The target was a DUF2283 domain-containing protein from Chloroflexota.

Target sequence: MMWLRRLLGGGNNNDSRILHLYVACNNCHTPVHVRVDVYNDLTIEYDDRERAIGYVLRKEIMDARCFRLMHAEILFDTTRRETRRTVEGGVFVDESVYNQHVATTQK

Starting nanobody, numbered sequentially rather than by an antibody scheme: EVQLVESGGGLVQPGGSLTLSCAASGFTVSIVSTAWYRQAPGKKRELVAFILPAGITFYMDSVKGRFTISRDNAKNSVYLQMNSLRAEDTAVYYCAAFHFREPSESWGQGTLVTVSS

Predicted structure:
């Protein structure tokens, strides 16, 4: 039962609840890694009749080199699946850009 | 005075290749982030690729695998090698540099790339 839940992506849980974002600011393009807890960090979105229609993350992200603020907004449906992402002041990049950056900053 | 001058644009057939150059003066390209942007008619300017001071590169999905950004520090220049060109790559291409001091960004005048039979 337990290993089958893991194979089927069942339930949980702690391993599946972290969204990893990699964002580079429009000024220096230095990548920043942000962790989002999709269980605890989301806000419920309501329509004009106060019916729940999904979730939103709004996150201010500070660039690690030039310290400019970026404003990320990520929309989720009622099953917590991401449907749209935007960032003002930056661009979403992939993990490989971040990993290469970290490698250049080590001794 | 900070200046960026693009060159190398022109008319090319689909599937063809083109190299854009960006010559910088008034600052050192290796200490800033440098990027190529493009603007197709009627569309907003969009990022194509950037290169960091450490040489790390990033490409938007629409060009990944076809375009390569590079930098020649001795010539104080940045390049965009464009391969496997498509009609949707038709745009004015701009070189930009991103500084910590004013002006926080500098832009070239642009070079036109037209992909057409």
């Amino acid at each position: 039962m337990m290993w089958l839940r893991r194979l089927l992506g069942g339930g949980n849980n702690n391993d599946s609840r972290i969204l990893h974002l990699y964002v580079a600011c429009n000024n220096c393009h230095t990548p920043v890694h942000v962790r989002v807890d999709v269980y605890n960090d989301l806000t419920i979105e309501y329509d004009d009749r106060e019916r729940a229609i999904g979730y939103v993350l709004r996150k201010e992200i500070m660039d690690a080199r030039c310290f400019r603020l970026m404003h990320a907004e990520i929309l989720f449906d009622t099953t917590r699946r991401e449907t749209r992402r935007t960032v003002e002041g930056g661009v979403f990049v992939d993990e490989s850009v971040y990993n290469q950056h970290v490698a250049t900053t080590q001794k | 005075e900070v200046q960026l001058v693009e060159s190398g644009g022109g008319l090319v057939q689909p599937g063809g290749s083109l190299t854009l150059s960006c010559a910088a003066s008034g600052f050192t390209v290796s200490i800033v982030s440098t990027a190529w942007y493009r603007q197709a008619p009627g569309k907003k300017r969009e990022l194509v690729a950037f290169i960091l001071p450490a040489g790390i590169t990033f490409y938007m999905d629409s060009v990944k695998g076809r375009f390569t950004i590079s930098r020649d520090n001795a010539k104080n220049s940045v390049y965009l090698q464009m391969n496997s060109l498509r009609a949707e790559d038709t745009a004015v291409y701009y070189c930009a540099a991103f500084h910590f001091r004013e002006p926080s960004e500098s832009w070239g005048q642009g070079t036109l790339v037209t992909v057409s039979s």

All structures and binding outcomes are computational predictions and have not been measured experimentally.

## Variant 1: L52H, F58V

With L52H and F58V in CDR2, the modelled interface deteriorated relative to the starting design, the initial reference. L52 had rested against target H29, and F58 against target V93 and V97. The variant could not be placed reliably, perhaps because both substitutions reduced hydrophobic surface.

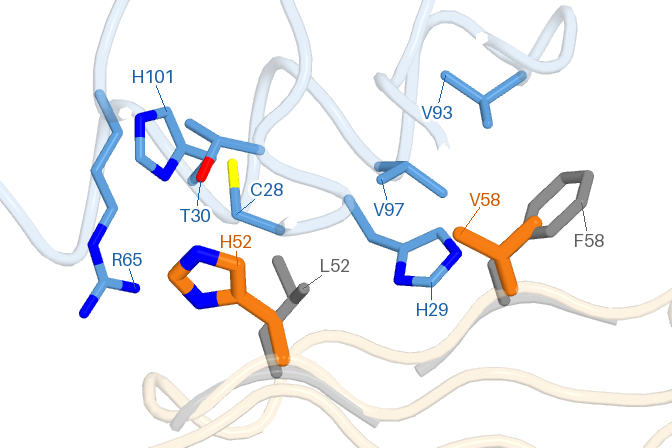
L52H and F58V overlaid on the reference pose near target H29, V93 and V97, with old side chains gray, new ones orange and target residues blue. These views use one predicted model apiece and draw its polar contacts as dashes; the discussion ignores those that don't recur across predictions.

## Variant 2: E102K

E102K in CDR3 left predicted affinity essentially unchanged and was not kept. Neither side chain made a persistent target contact, which probably explains why the charge reversal mattered so little.

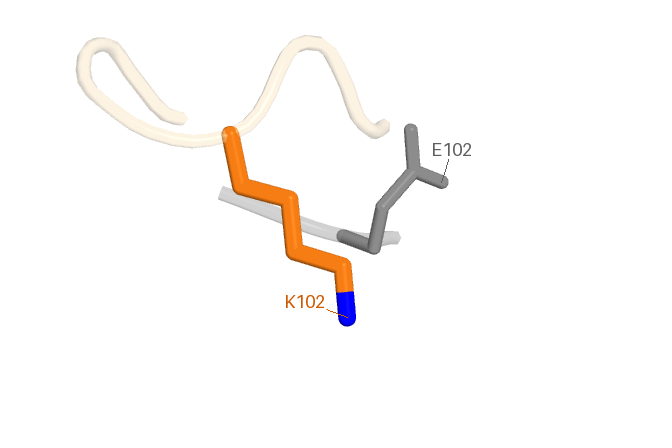
E102K, with the reference overlaid on the new pose and no target residue nearby.

## Variant 3: L52V

Predicted affinity was lower with L52V alone, and no reliable pose emerged. Valine is hydrophobic but shorter than leucine, so it may have fallen short of target H29.

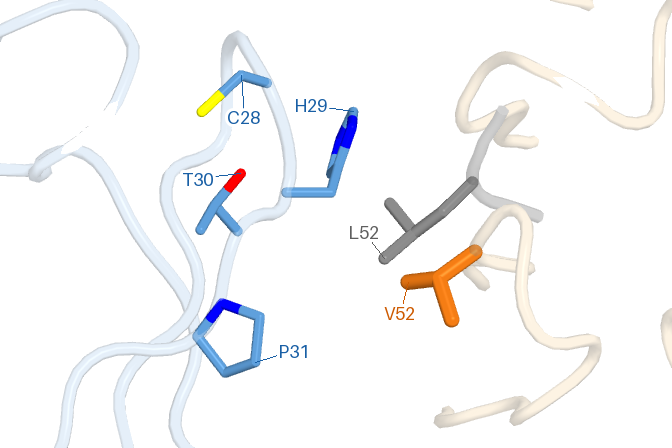
L52V beside target H29, T30 and P31.

## Variant 4: F98Y

F98Y in CDR3 was predicted to boost binding, and this variant became the reference. Phenylalanine had contacted target N27 and H29, whereas tyrosine lay against N27, C28, R65 and C66. No hydrogen bond appeared for the added hydroxyl, so broader packing across these target loops seemed the likelier explanation.

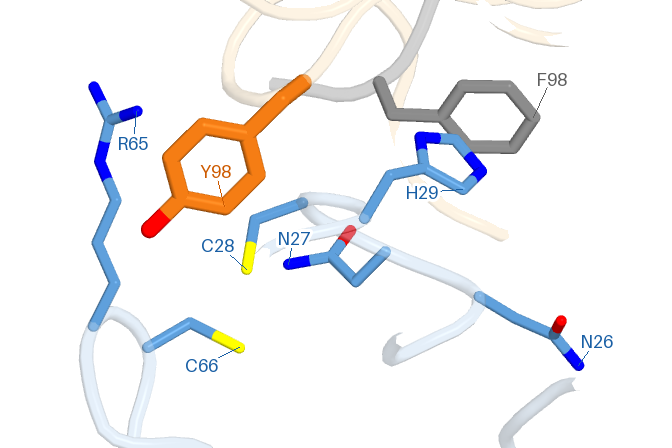
F98Y among target N27, C28, H29, R65 and C66.

## Variant 5: T28S, V32A

The modelled interface improved with T28S and V32A in CDR1, and both were carried forward. Neither position touched the target consistently, before or after. Elsewhere, binder F100 gained packing against target C28, while binder S33 lost packing against target H29. The loops may have settled differently, but the contacts offered no clear explanation.

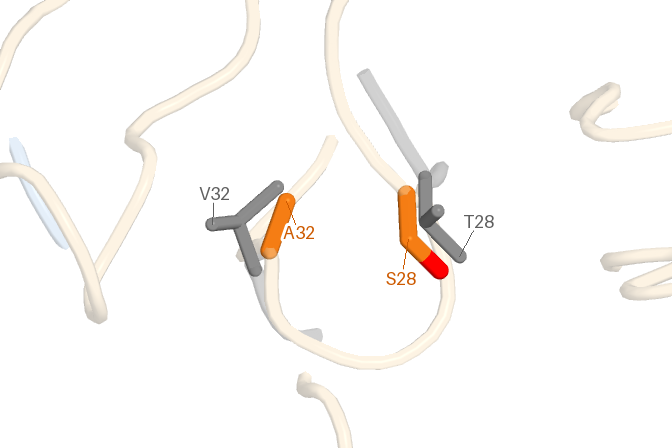
T28S and V32A, with no target residue close enough to show.

## Variant 6: A54G, F58S, Y98M

Together, A54G, F58S and Y98M were expected to reduce affinity sharply. A54 had met target T104, F58 had covered target V91, V93 and V97, and Y98 had contacted target N27, C28 and C66. With a methyl group and two rings gone, no dependable pose remained, and the loss could not be assigned to one substitution.

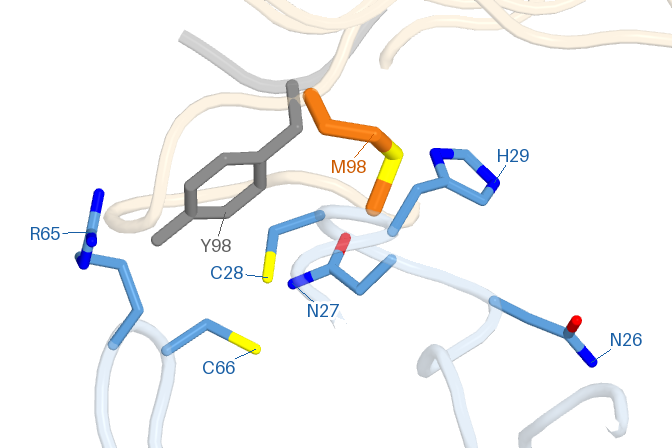
Y98M overlaid on the reference pose near target N27, C28 and C66.

## Variant 7: I56V, H99D

Predicted affinity was higher with I56V in CDR2 and H99D in CDR3, and both entered the reference. The smaller valine retained V97 and Q100 on the target helix but gave up H101. Position 99 had no lasting contact in either form, leaving the gain unexplained.

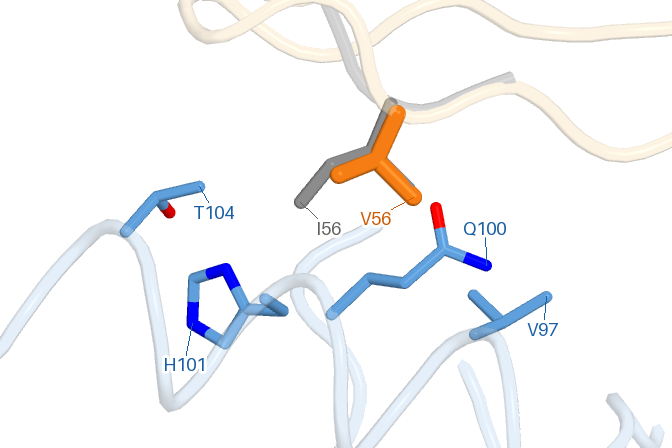
I56V against target V97, Q100 and H101.

## Variant 8: S33G, F50Y, F58H

The modelled interface deteriorated severely with S33G, F50Y and F58H. In CDR1, S33 had hydrogen-bonded to target H29 and the C28 backbone, while F50 in CDR2 had packed against target A24, H29 and V93. The nanobody now sat differently, with Y50 against target C66 and F67, G33 grazing F67, and H58 disengaged. Removing the serine hydroxyl while making two hydrophobic side chains more polar plausibly undermined the original arrangement.

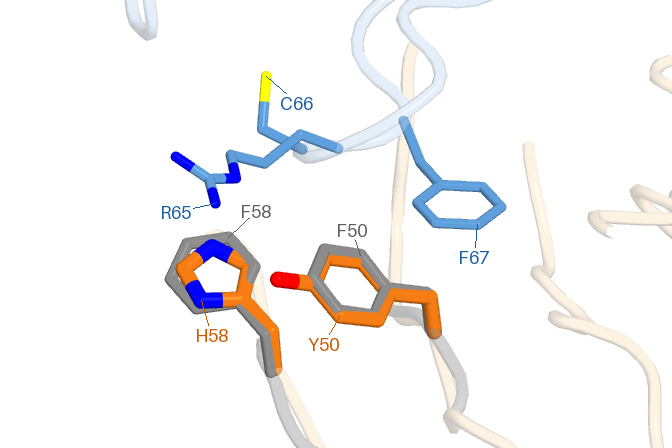
F50Y and F58H, with the reference overlaid on the new pose and target R65, C66 and F67 shown.

## Variant 9: S28T, V56I

The reversions S28T and V56I made no appreciable difference to predicted binding, so the reference stood. Isoleucine recovered target H101, and position 28 stayed out of contact. This hinted that V32A and H99D had mattered more in their earlier pairs, though neither was tested alone.

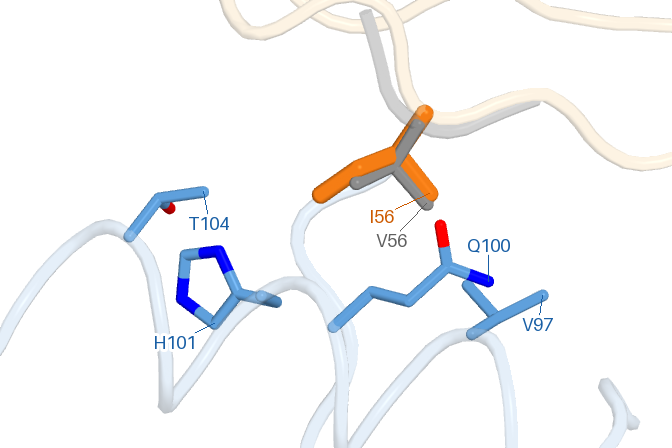
V56I beside target V97, Q100 and H101.

## Variant 10: E105H

E105H in CDR3 was predicted to diminish binding greatly. The glutamate had formed a salt bridge with target R68, which a mostly neutral histidine would not replace. The variant had no convincing pose, suggesting that this charge pair helped anchor the loop.

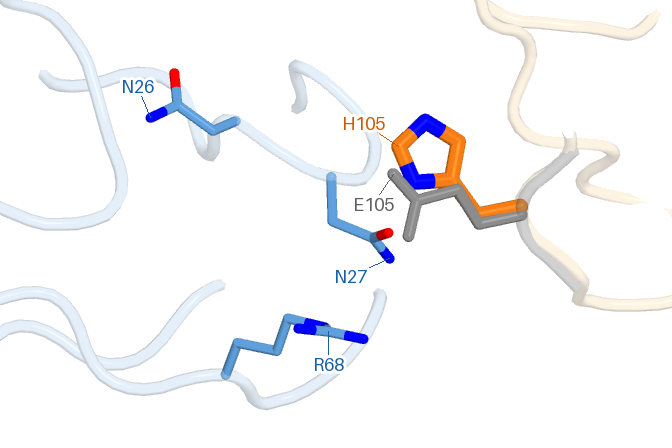
E105H near target N26, N27 and R68.

## Variant 11: F58R, F100L

Predicted affinity was much lower with F58R and F100L, and the nanobody's placement became uncertain. Arginine brought a charge to a position that had faced target V93 and V97, while leucine replaced the CDR3 ring lying against target C28 and R65. Either could have been costly.

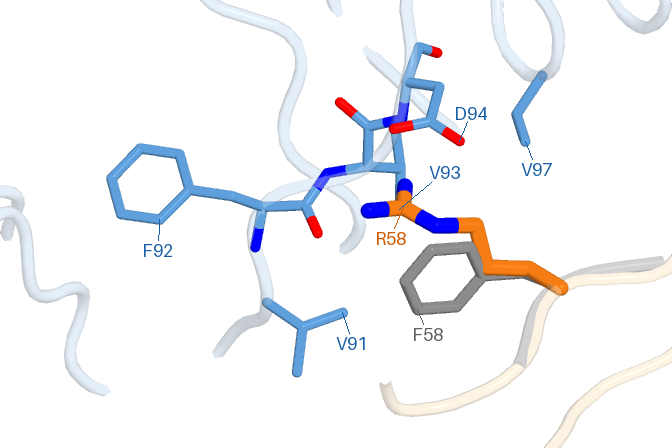
F58R overlaid on the reference pose near target V93, D94 and V97.

## Variant 12: S33N

On its own, S33N was expected to reduce affinity drastically, and it yielded no trustworthy pose. Serine had fitted against target C28, hydrogen-bonding to its backbone and to H29. Asparagine can also form hydrogen bonds, but its larger amide probably could not reproduce that close geometry.

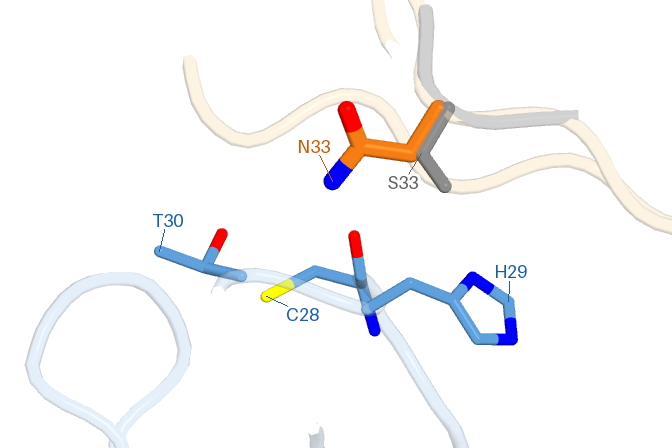
S33N overlaid on the reference pose beside target C28, H29 and T30.

## Variant 13: S33F, V56L, F100L

Combining S33F, V56L and F100L made the modelled interface deteriorate markedly, leaving no well-defined pose. Phenylalanine could not supply the serine's hydrogen bonds to target C28 and H29, consistent with the sensitivity of position 33. The leucines may also have disturbed packing, at 56 against target V97 and Q100, and at 100 against target C28 and R65.

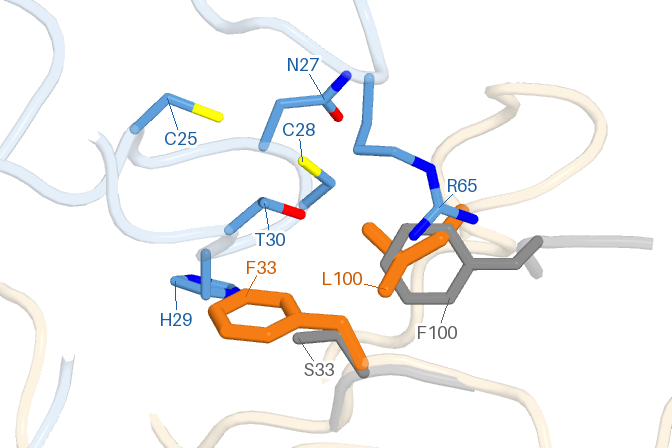
S33F and F100L overlaid on the reference pose near target C28, H29 and R65.

## Variant 14: A35L, A54D

A35L in CDR1 and A54D in CDR2 were predicted to diminish binding strongly. A35 had just brushed target H29, and A54 had rested on target T104. Leucine may have crowded the histidine, or aspartate may have been costly to bury, but without a reliable pose both remained conjectures.

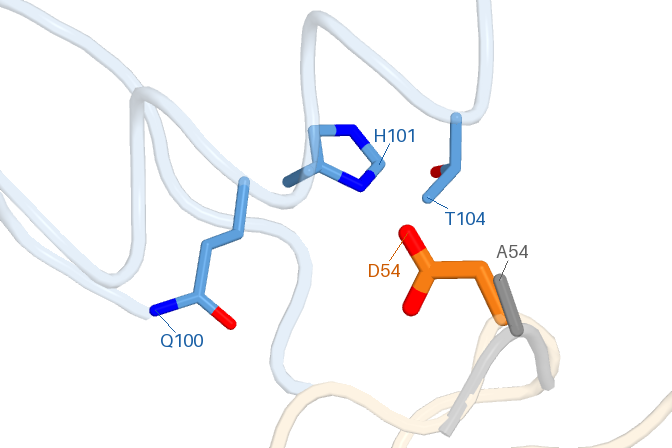
A54D overlaid on the reference pose near target Q100, H101 and T104.

## Variant 15: F58S, R101E, S104R

F58S, R101E and S104R were expected to enhance affinity, and all three joined the reference. S58 kept target V97 but lost V93, and neither CDR3 position made steady contact before or after. Binder L47 gained target H29 and binder L52 gained target P31, while binder M60 left target V91. This repacking may have compensated for the smaller side chain. The ring at 58 was evidently dispensable here, although no single substitution could be credited.

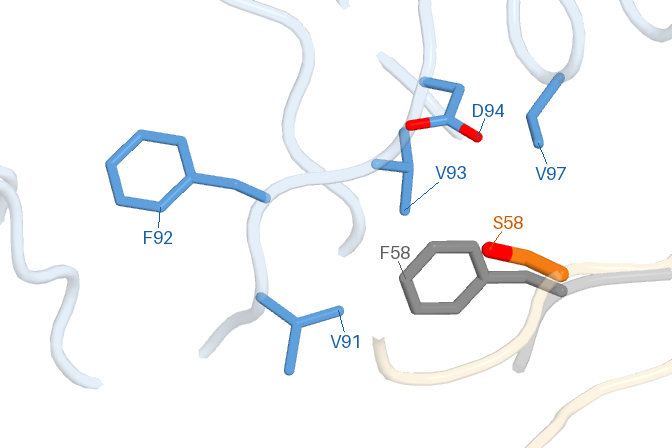
F58S beside target V91, V93 and V97.

## Variant 16: S33G, L52G

With S33G and L52G, predicted affinity was far lower. The serine's hydrogen bonds to target C28 and H29 disappeared, as did the leucine's packing against target H29 and P31. In the altered pose, G33 only skimmed target F67 and G52 had no stable partner. The glycines may also have loosened their loops.

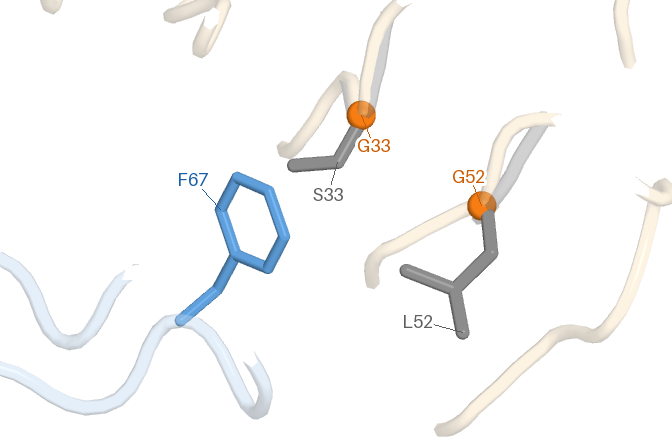
S33G and L52G, with the reference overlaid on the new pose and target F67 shown.

## Variant 17: V56I, Y98F

The modelled interface deteriorated with the reversions V56I and Y98F. I56 regained target H101, while F98 kept target N27 and C28 but lost C66. Binder F100 gained a backbone hydrogen bond to target R65, but binder L52 left target P31 and the salt bridge from binder E105 to target R68 broke. Given variants 4 and 9, losing the tyrosine was the likelier cause.

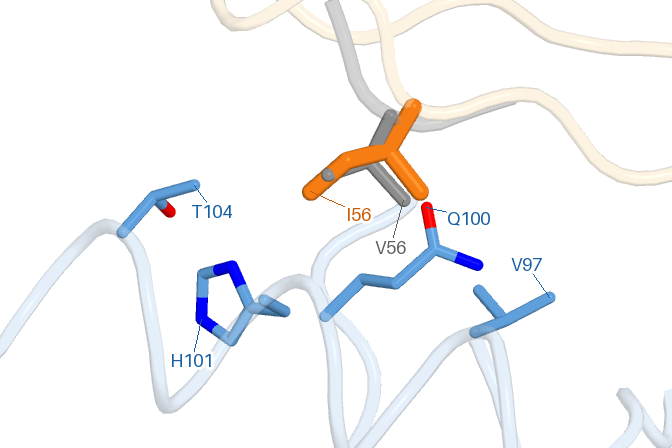
V56I near target V97, Q100, H101 and T104.

## Variant 18: P53L, S58Y, E105Y

P53L, S58Y and E105Y were expected to reduce affinity substantially, and no pose was secure. E105 had contacted target N27 and paired with target R68, so losing its charge was again a plausible cause. However, replacing the noncontacting P53 could have reshaped CDR2, and Y58 added bulk where serine had met target V97.

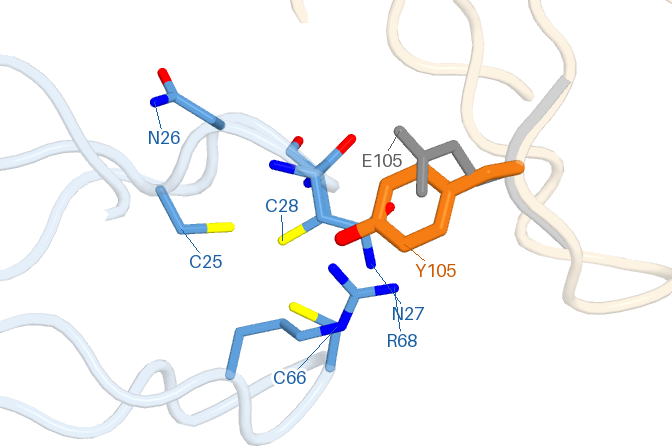
E105Y overlaid on the reference pose near target N27 and R68.

## Variant 19: F50Y, E105D

F50Y and E105D were predicted to diminish binding severely. The nanobody shifted, with position 50 exchanging target A24, H29 and V93 for F67, and D105 pairing with target K59 instead of R68. The original site may have had no room for the hydroxyl, or required the reach of glutamate.

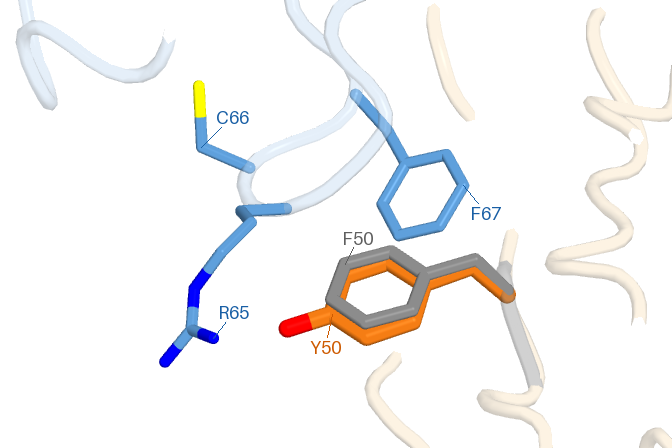
F50Y near target R65, C66 and F67, with the reference overlaid on the new pose.

## What the predictions favored

The best design was variant 15, with far higher predicted affinity than the start and a confidently modelled interface. It carried T28S, V32A, I56V, F58S, F98Y, H99D, R101E and S104R.

Final sequence: EVQLVESGGGLVQPGGSLTLSCAASGFSVSIASTAWYRQAPGKKRELVAFILPAGVTSYMDSVKGRFTISRDNAKNSVYLQMNSLRAEDTAVYYCAAYDFEEPRESWGQGTLVTVSS

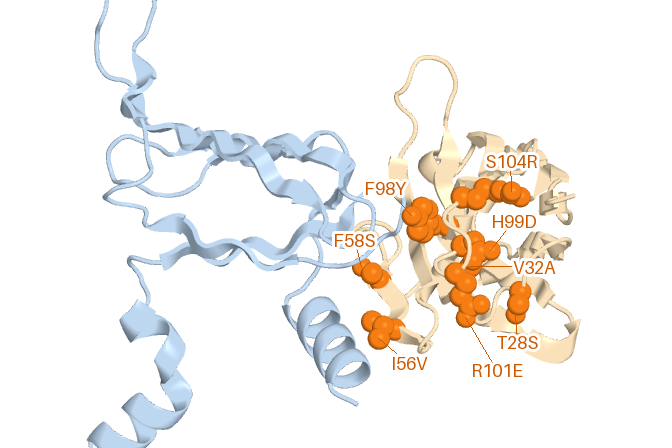
The final complex, with the target pale blue, the binder pale orange and substituted side chains as orange spheres.

The predictions favored a binder that surrounded target H29, with hydrogen bonds from a small S33 and framework Y37, and hydrophobic packing from A35, L47, F50 and L52. In CDR3, they favored tyrosine at 98 and retained the ring at 100, both against target C28 and its surroundings, with glutamate at 105 reaching target R68. Framework K64 added a salt bridge to target D94, although binder D61 placed a like charge nearby. Along the target helix, the binder's modest A54, V56 and S58 sufficed.

The clearest substitutions to avoid were those that enlarged S33, shortened L52 or neutralized E105. F50Y, F100L, A35L and A54D were disfavored only in combinations, so their individual costs remained uncertain.